# A helical minibinder against a resolvase/invertase-type recombinase domain

An arginine with acidic neighbours marks this site on a gammaproteobacterial protein containing a resolvase/invertase-type recombinase catalytic domain. Beside that charged patch lies a helical surface rich in leucine and isoleucine.

Target sequence: MKYGYARETGDHDLALQLSELEADGCQSVITENQKGFRELNGLMTRLDKGDSLVVWRIDKLADSLTELNGRVEELQKVGVNLCSVLEKFDSSKDSGITKAIISQLAELEK

Starting binder, 69 residues: QEEEEEEELKQAFRLLEILLTRFGKLPPERIRRLIEKFKETVGPDETEEAFVAAVEEVVRVIRAERRSQ

Modelled complex:
Amino acid sequence: MKYGYARETGDHDLALQLSELEADGCQSVITENQKGFRELNGLMTRLDKGDSLVVWRIDKLADSLTELNGRVEELQKVGVNLCSVLEKFDSSKDSGITKAIISQLAELEK
Amino acid sequence: QEEEEEEELKQAFRLLEILLTRFGKLPPERIRRLIEKFKETVGPDETEEAFVAAVEEVVRVIRAERRSQ
């Protein structure tokens, strides 16, 4: 199943996120309106191998590079495909470059 | 094949720029210069190894600047 995730971050782009996720063919879109990742954490427990998680821009998944790296690794372990509309990223087609970029950039927070 | 490799490179540059912009706490001009240096480091090789080395260099440069501040 193709799930969208949209998060209000104060950038005033939630409507854009929802529009782009609908256009990408997301069958269900989960919206985060409160501080934290309560809705995302709930969604993560429902994702199964072969599902896709789509975000408009990759940074909507996290508030830090360390968090982002951890979530990318978790999705990979479960076998969920991560996609982003703006970056045109699709983890099922990634040769390992995107994962390396995220992993290395997370070092900046150590 | 070559077109697919160029597309993957474009996606990698876009990802790097967005992540530095959103999480890097750097001025836009500095990010632009880092992206330019990343492109030069990857160069014509366009291999995963060249990409990883270039990202490692970007990280090393940012860390050195932060320690000097």

The arginine is target R57, and its neighbours are D11, D59 and E87. The binder meets the site with helices 1 and 3. All structures and binding outcomes here come from computation, with nothing measured. Mutations are always in the binder, and each variant is compared with the parent, the best design up to that point.

## Around target D59 and L65

The first variant is L15A/F23Y. Binder L15 rests against target I58, T98 and I101, while F23 covers target D59 and the stretch from A62 to L65. Predicted binding is essentially unchanged, and the parent stays. A15 only grazes target T98, while Y23 keeps the ring's contacts and hydrogen bonds to the A62 backbone. A loss and a gain may cancel.

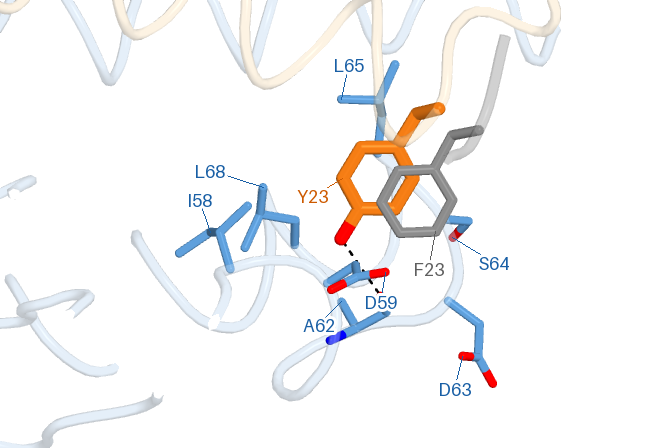
F23Y near target D59 and A62 to L65, with the old side chain gray, the new one orange and the target blue. Dashes in these pictures mark polar contacts in a single prediction; the text counts only contacts that most of the models share.

R22K/F23N/E56Q changes the same ring, along with R22, which forms salt bridges to target D11 and D59, and E56, which touches target Q104. The variant ranks lower. K22 keeps the bridges but no longer lies against R57 and D59, N23 reaches only L65, and Q56 still meets Q104. Reduced packing is a plausible cause.

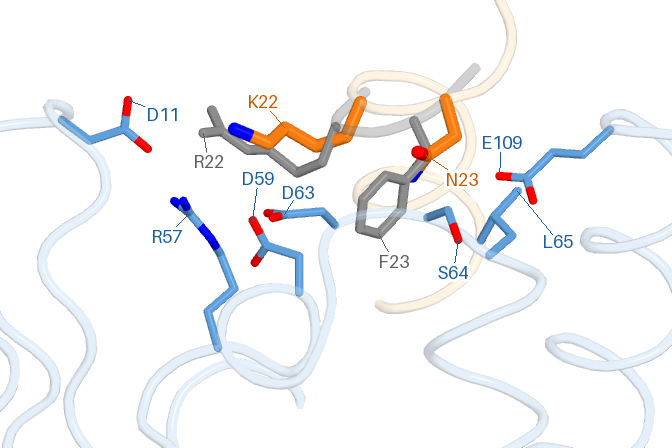
R22K and F23N with target D11, R57, D59 and L65.

## From target L86 to L108

In A12S/E48Q, the original A12 brushes target I97 and I101, and E48 leans on I97. The ranking hardly moves, so neither mutation is kept. S12 stays peripheral, and Q48 adds a hydrogen bond to target S95, with no evident net benefit.

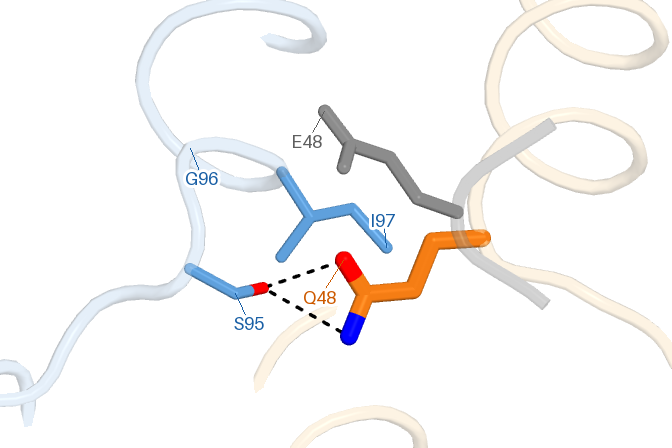
E48Q beside target S95, G96 and I97.

R14W/V59T replaces an arginine that touches target E87 and hydrogen bonds to the L86 backbone, and a valine set among target Q104, L105 and L108. Predicted affinity falls. W14 touches L86 without the bond, and T59 retains only L108. Either the lost bond or a hydroxyl among leucines could be responsible.

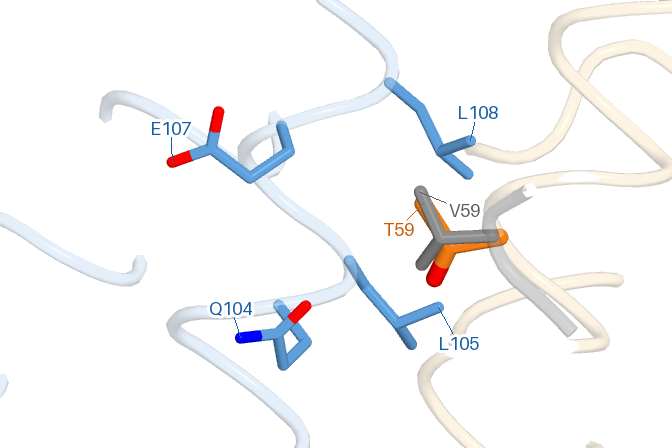
V59T with target Q104, L105, E107 and L108.

Next is L15V/I18R/E48D. In the parent, L15 contacts target I58, T98 and I101, I18 contacts R57, L86 and E87, and E48 contacts I97. Predicted affinity rises sharply, and this variant becomes the parent. V15 now sits against target E87, F89, T98 and I102. R18 lies along R57 and I58 and forms a salt bridge with E87, while D48 keeps I97 and hydrogen bonds to S95. The bridge may outweigh repulsion from R57, and branched valine may fit its niche better, but the effects cannot be separated.

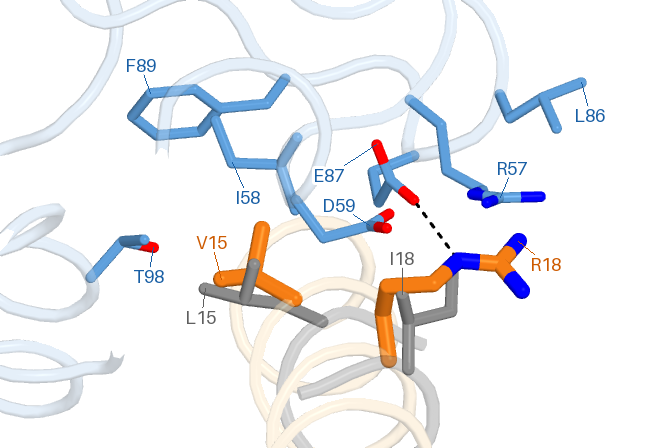
I18R and L15V among target R57, I58, E87, F89 and T98.

L26V/V52K alters a loop leucine with no lasting target contact and a valine touching target A100. Predicted binding is greatly reduced. Neither new residue holds a contact, binder D48 loses target S95 and I97, and binder V59 loses L105. The lysine may unsettle helix 3, or the loop mutation may disturb the fold.

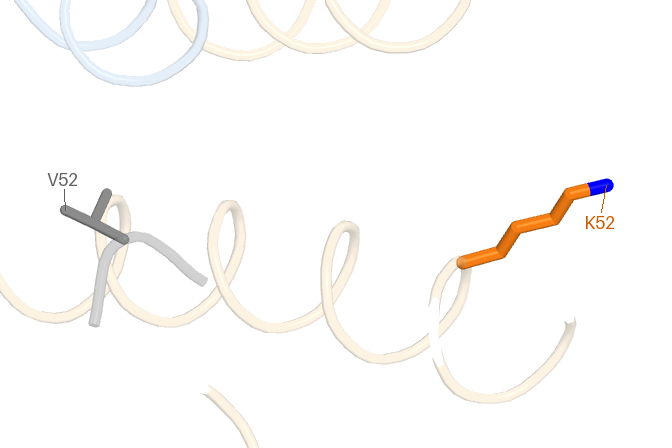
V52K, with the old binder laid onto the new pose and no target residue near enough to draw.

## The flanks at target L65, S95 and L108

F23M/V59E replaces the ring covering target D59 and D63 to L65, and the valine against target L105 and L108. It ranks below the parent. M23 covers much the same surface, but E59 keeps only L108, and binder D48 again loses its partners. A carboxylate probably suits these leucines poorly, though flexible methionine may also cost something.

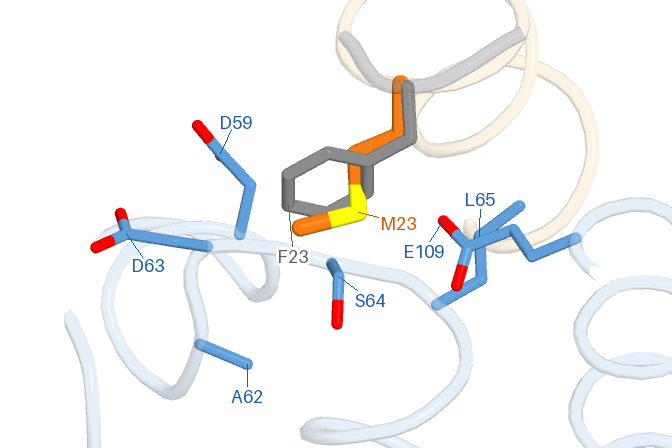
F23M against target D59 and A62 to L65.

E8M/I62D acts at both ends of the site. E8 hydrogen bonds to target S95 and touches D94 and I97, while I62 touches target L108. Predicted affinity falls steeply. M8 meets K93 and S95 without hydrogen bonds, and D62 remains against L108. Losing polar bonds and placing charge against a leucine are both likely penalties.

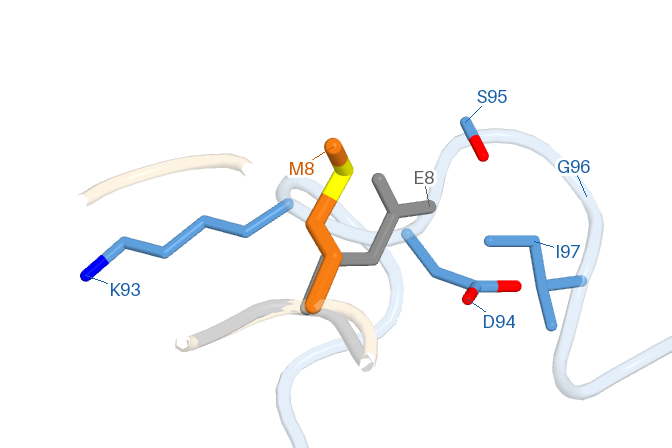
E8M beside target K93 to I97.

F23P/V59I returns to the ring over target L65 and the valine beside L105 and L108. This variant ranks far lower. P23 makes no lasting contact, I59 trades L105 for Q104, and binder R22 loses its bridge to target D11. Proline removes the aromatic surface and may distort this late part of helix 1.

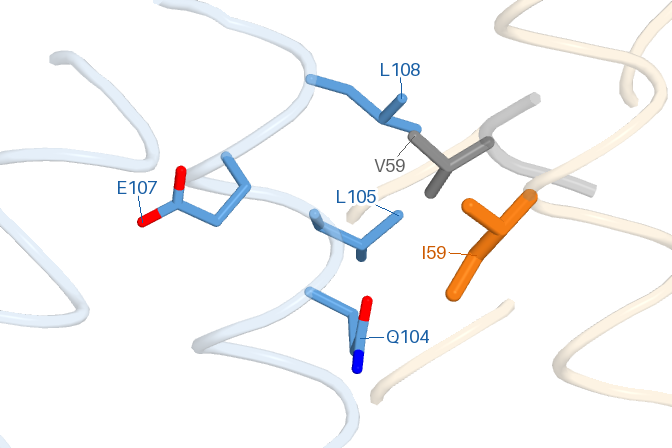
V59I near target Q104, L105 and L108.

E8R/F51Y changes the hydrogen-bond partner of target S95 and a phenylalanine lying on target I97 and I101. Predicted binding is reduced. R8 only skims the target, Y51 keeps just I97, and binder V15, L19 and L20 each lose a hydrophobic contact. The loosening seems to spread into the centre of the interface.

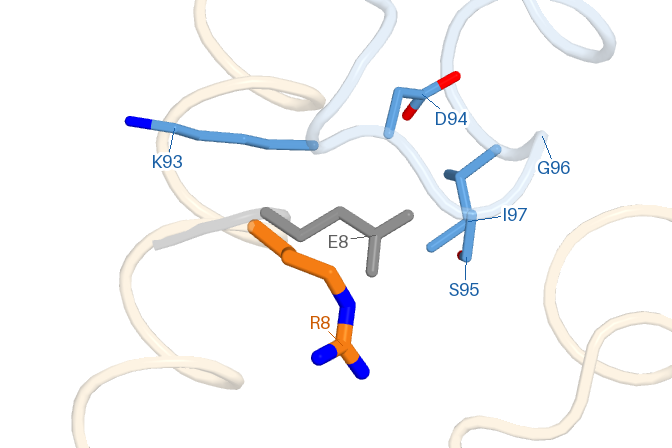
E8R with target K93, D94, S95 and I97.

## The K88 strand and the neighbouring target helix

In R14Y/F23K, the outgoing R14 touches target K88 and bonds to the E87 backbone, and F23 covers the L65 patch. The ranking drops a long way. No reliable bound arrangement emerges, so contacts cannot explain the result.

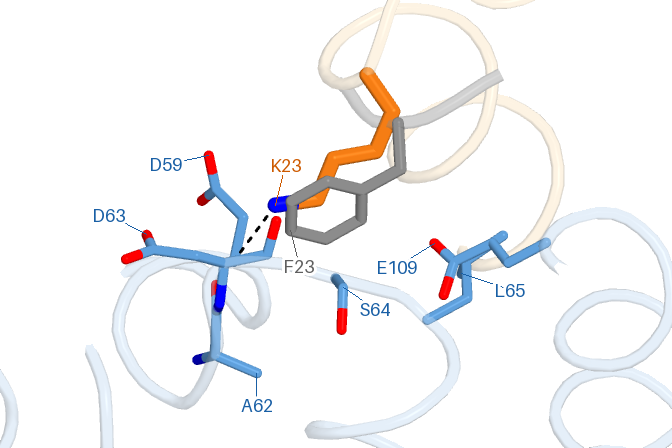
F23K with target D59, D63, S64 and L65.

Q11P/L16A replaces a glutamine that touches target F89 and bonds to the D90 backbone, and a leucine against target I101 and L105. Predicted binding is improved, and both mutations pass into the parent. P11 rests on target K88 and F89, while A16 makes little contact. Binder R18 gains target D59 and V55 gains L105, although E8 loses its bond to the S95 backbone. The compact residues may let the binder settle differently, which also parts E8 from the like-charged target D94.

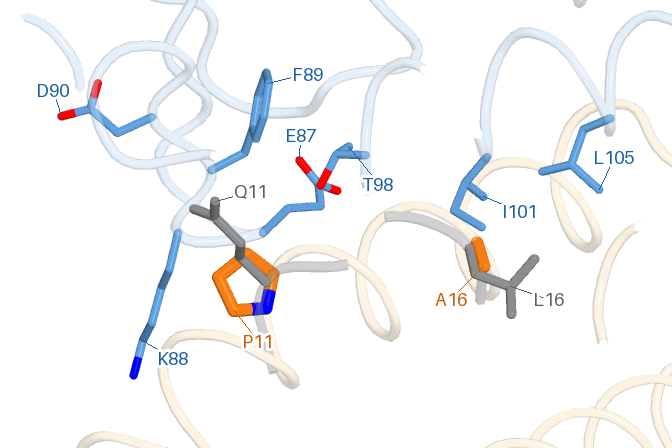
Q11P and L16A with target K88, F89, I101 and L105.

F51Y/R63K involves the ring on target I101 and an arginine that holds target E107 by both a salt bridge and a backbone hydrogen bond. Predicted affinity falls. Y51 shifts to I97, and K63 keeps the bridge without the backbone bond. Lysine apparently cannot do both jobs of the broader guanidinium group, though the tyrosine may contribute too.

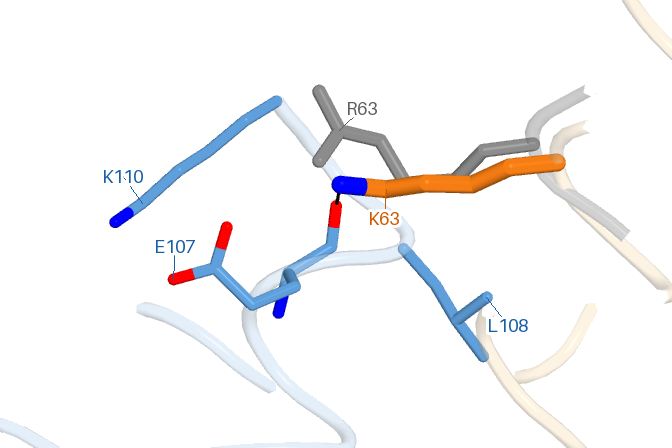
R63K beside target E107, L108 and K110.

P11K/A16L/E56Y changes the proline on target K88 and F89, the alanine near I101 and L105, and the glutamate on Q104. The result ranks much lower. K11 loses F89, L16 regains its earlier contacts, and Y56 scarcely reaches Q104. The contacts recently gained by binder R18 and V55 vanish, suggesting that the earlier resettling is undone. Lysine beside target K88 may add repulsion.

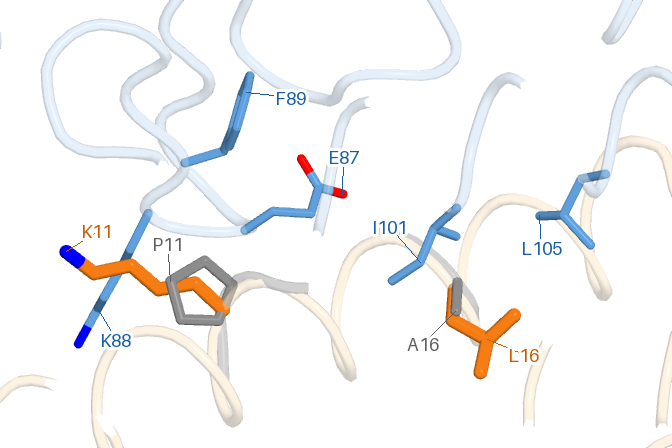
P11K and A16L among target K88, F89, I101 and L105.

## Along target Q104 and E107

I35L/E56Q pairs a helix 2 residue that has no lasting target contact with the glutamate on target Q104. Predicted affinity rises, making this the parent. L35 stays off the target and Q56 still touches Q104, so the contacts do not explain the gain. Better internal packing or removal of a charge might.

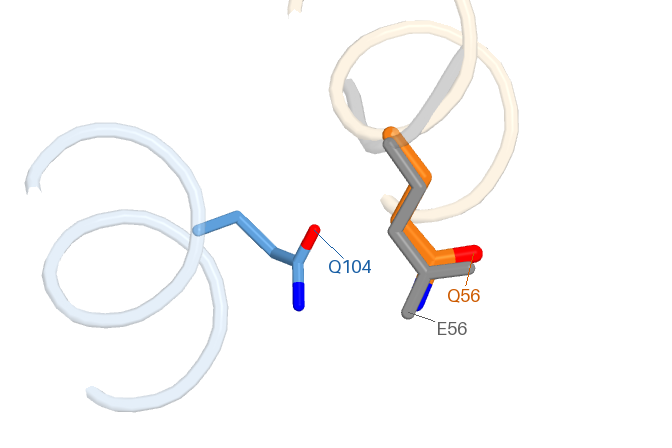
E56Q next to target Q104.

In E2R/R63K, E2 has no regular target partner, while R63 grips the side chain and backbone of target E107. Predicted binding is reduced. R2 also stays clear, K63 again lacks the backbone bond, and binder A12 loses target T98. This strengthens the case for arginine at 63, without excluding a longer-range effect of E2R.

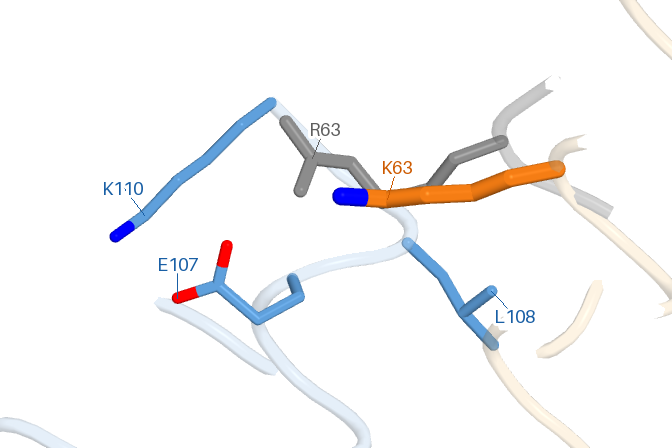
R63K with target E107, L108 and K110.

V52K/V59I replaces two valines, the first now on target I97 and the second on L105, E107 and L108. The variant ranks lower. K52 keeps I97 and I59 swaps E107 for Q104, while binder L19 and L20 lose target I58 and L105, respectively. Added bulk on helix 3 may shift helix 1 off its seat.

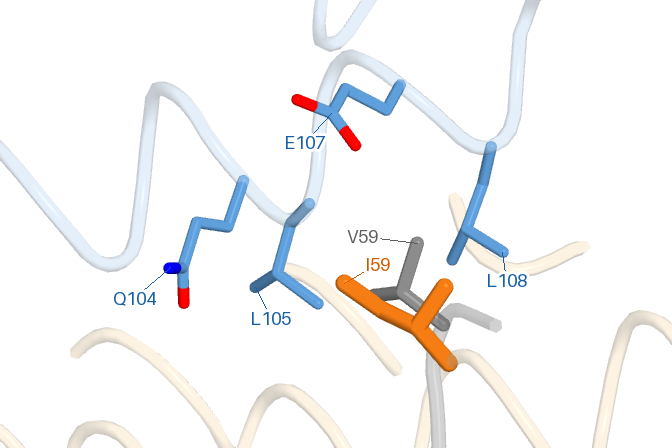
V59I among target Q104, L105, E107 and L108.

## The whole interface

The best design carries Q11P/L15V/L16A/I18R/I35L/E48D/E56Q and ranks far above the start, with a confidently predicted interface.

Final sequence: QEEEEEEELKPAFRVAERLLTRFGKLPPERIRRLLEKFKETVGPDETDEAFVAAVQEVVRVIRAERRSQ

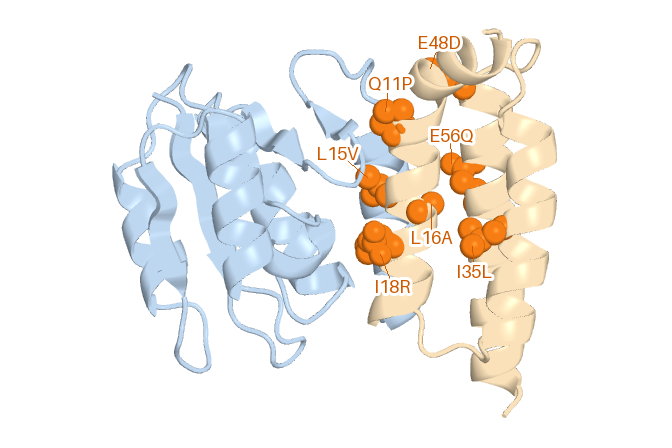
The final complex, with the target pale blue, the binder pale orange and side chains that differ from the start as orange spheres.

The predictions favor a hydrophobic centre edged by arginines, although no mutation is tested alone. On binder helix 1, V15, L19 and L20 cover target F89, I58, I102 and L105, and an aromatic ring at 23 covers the L65 patch. R18 pairs with target E87, and R22 with D11 and D59. Compact P11 and A16 are favored together.

On helix 3, the predictions favor nonpolar F51, V52, V55, V59 and I62 along the target helix from I97 to L108. Polar residues line the edges, with D48 at target S95, Q56 at Q104, R63 at E107 and R66 at the L108 backbone.

The rankings argue against charge at binder positions 52, 59 and 62, nonaromatic residues at 23, tyrosine at 51 and lysine at 63. Every variant that replaces E8, R14 or V59 also ranks lower.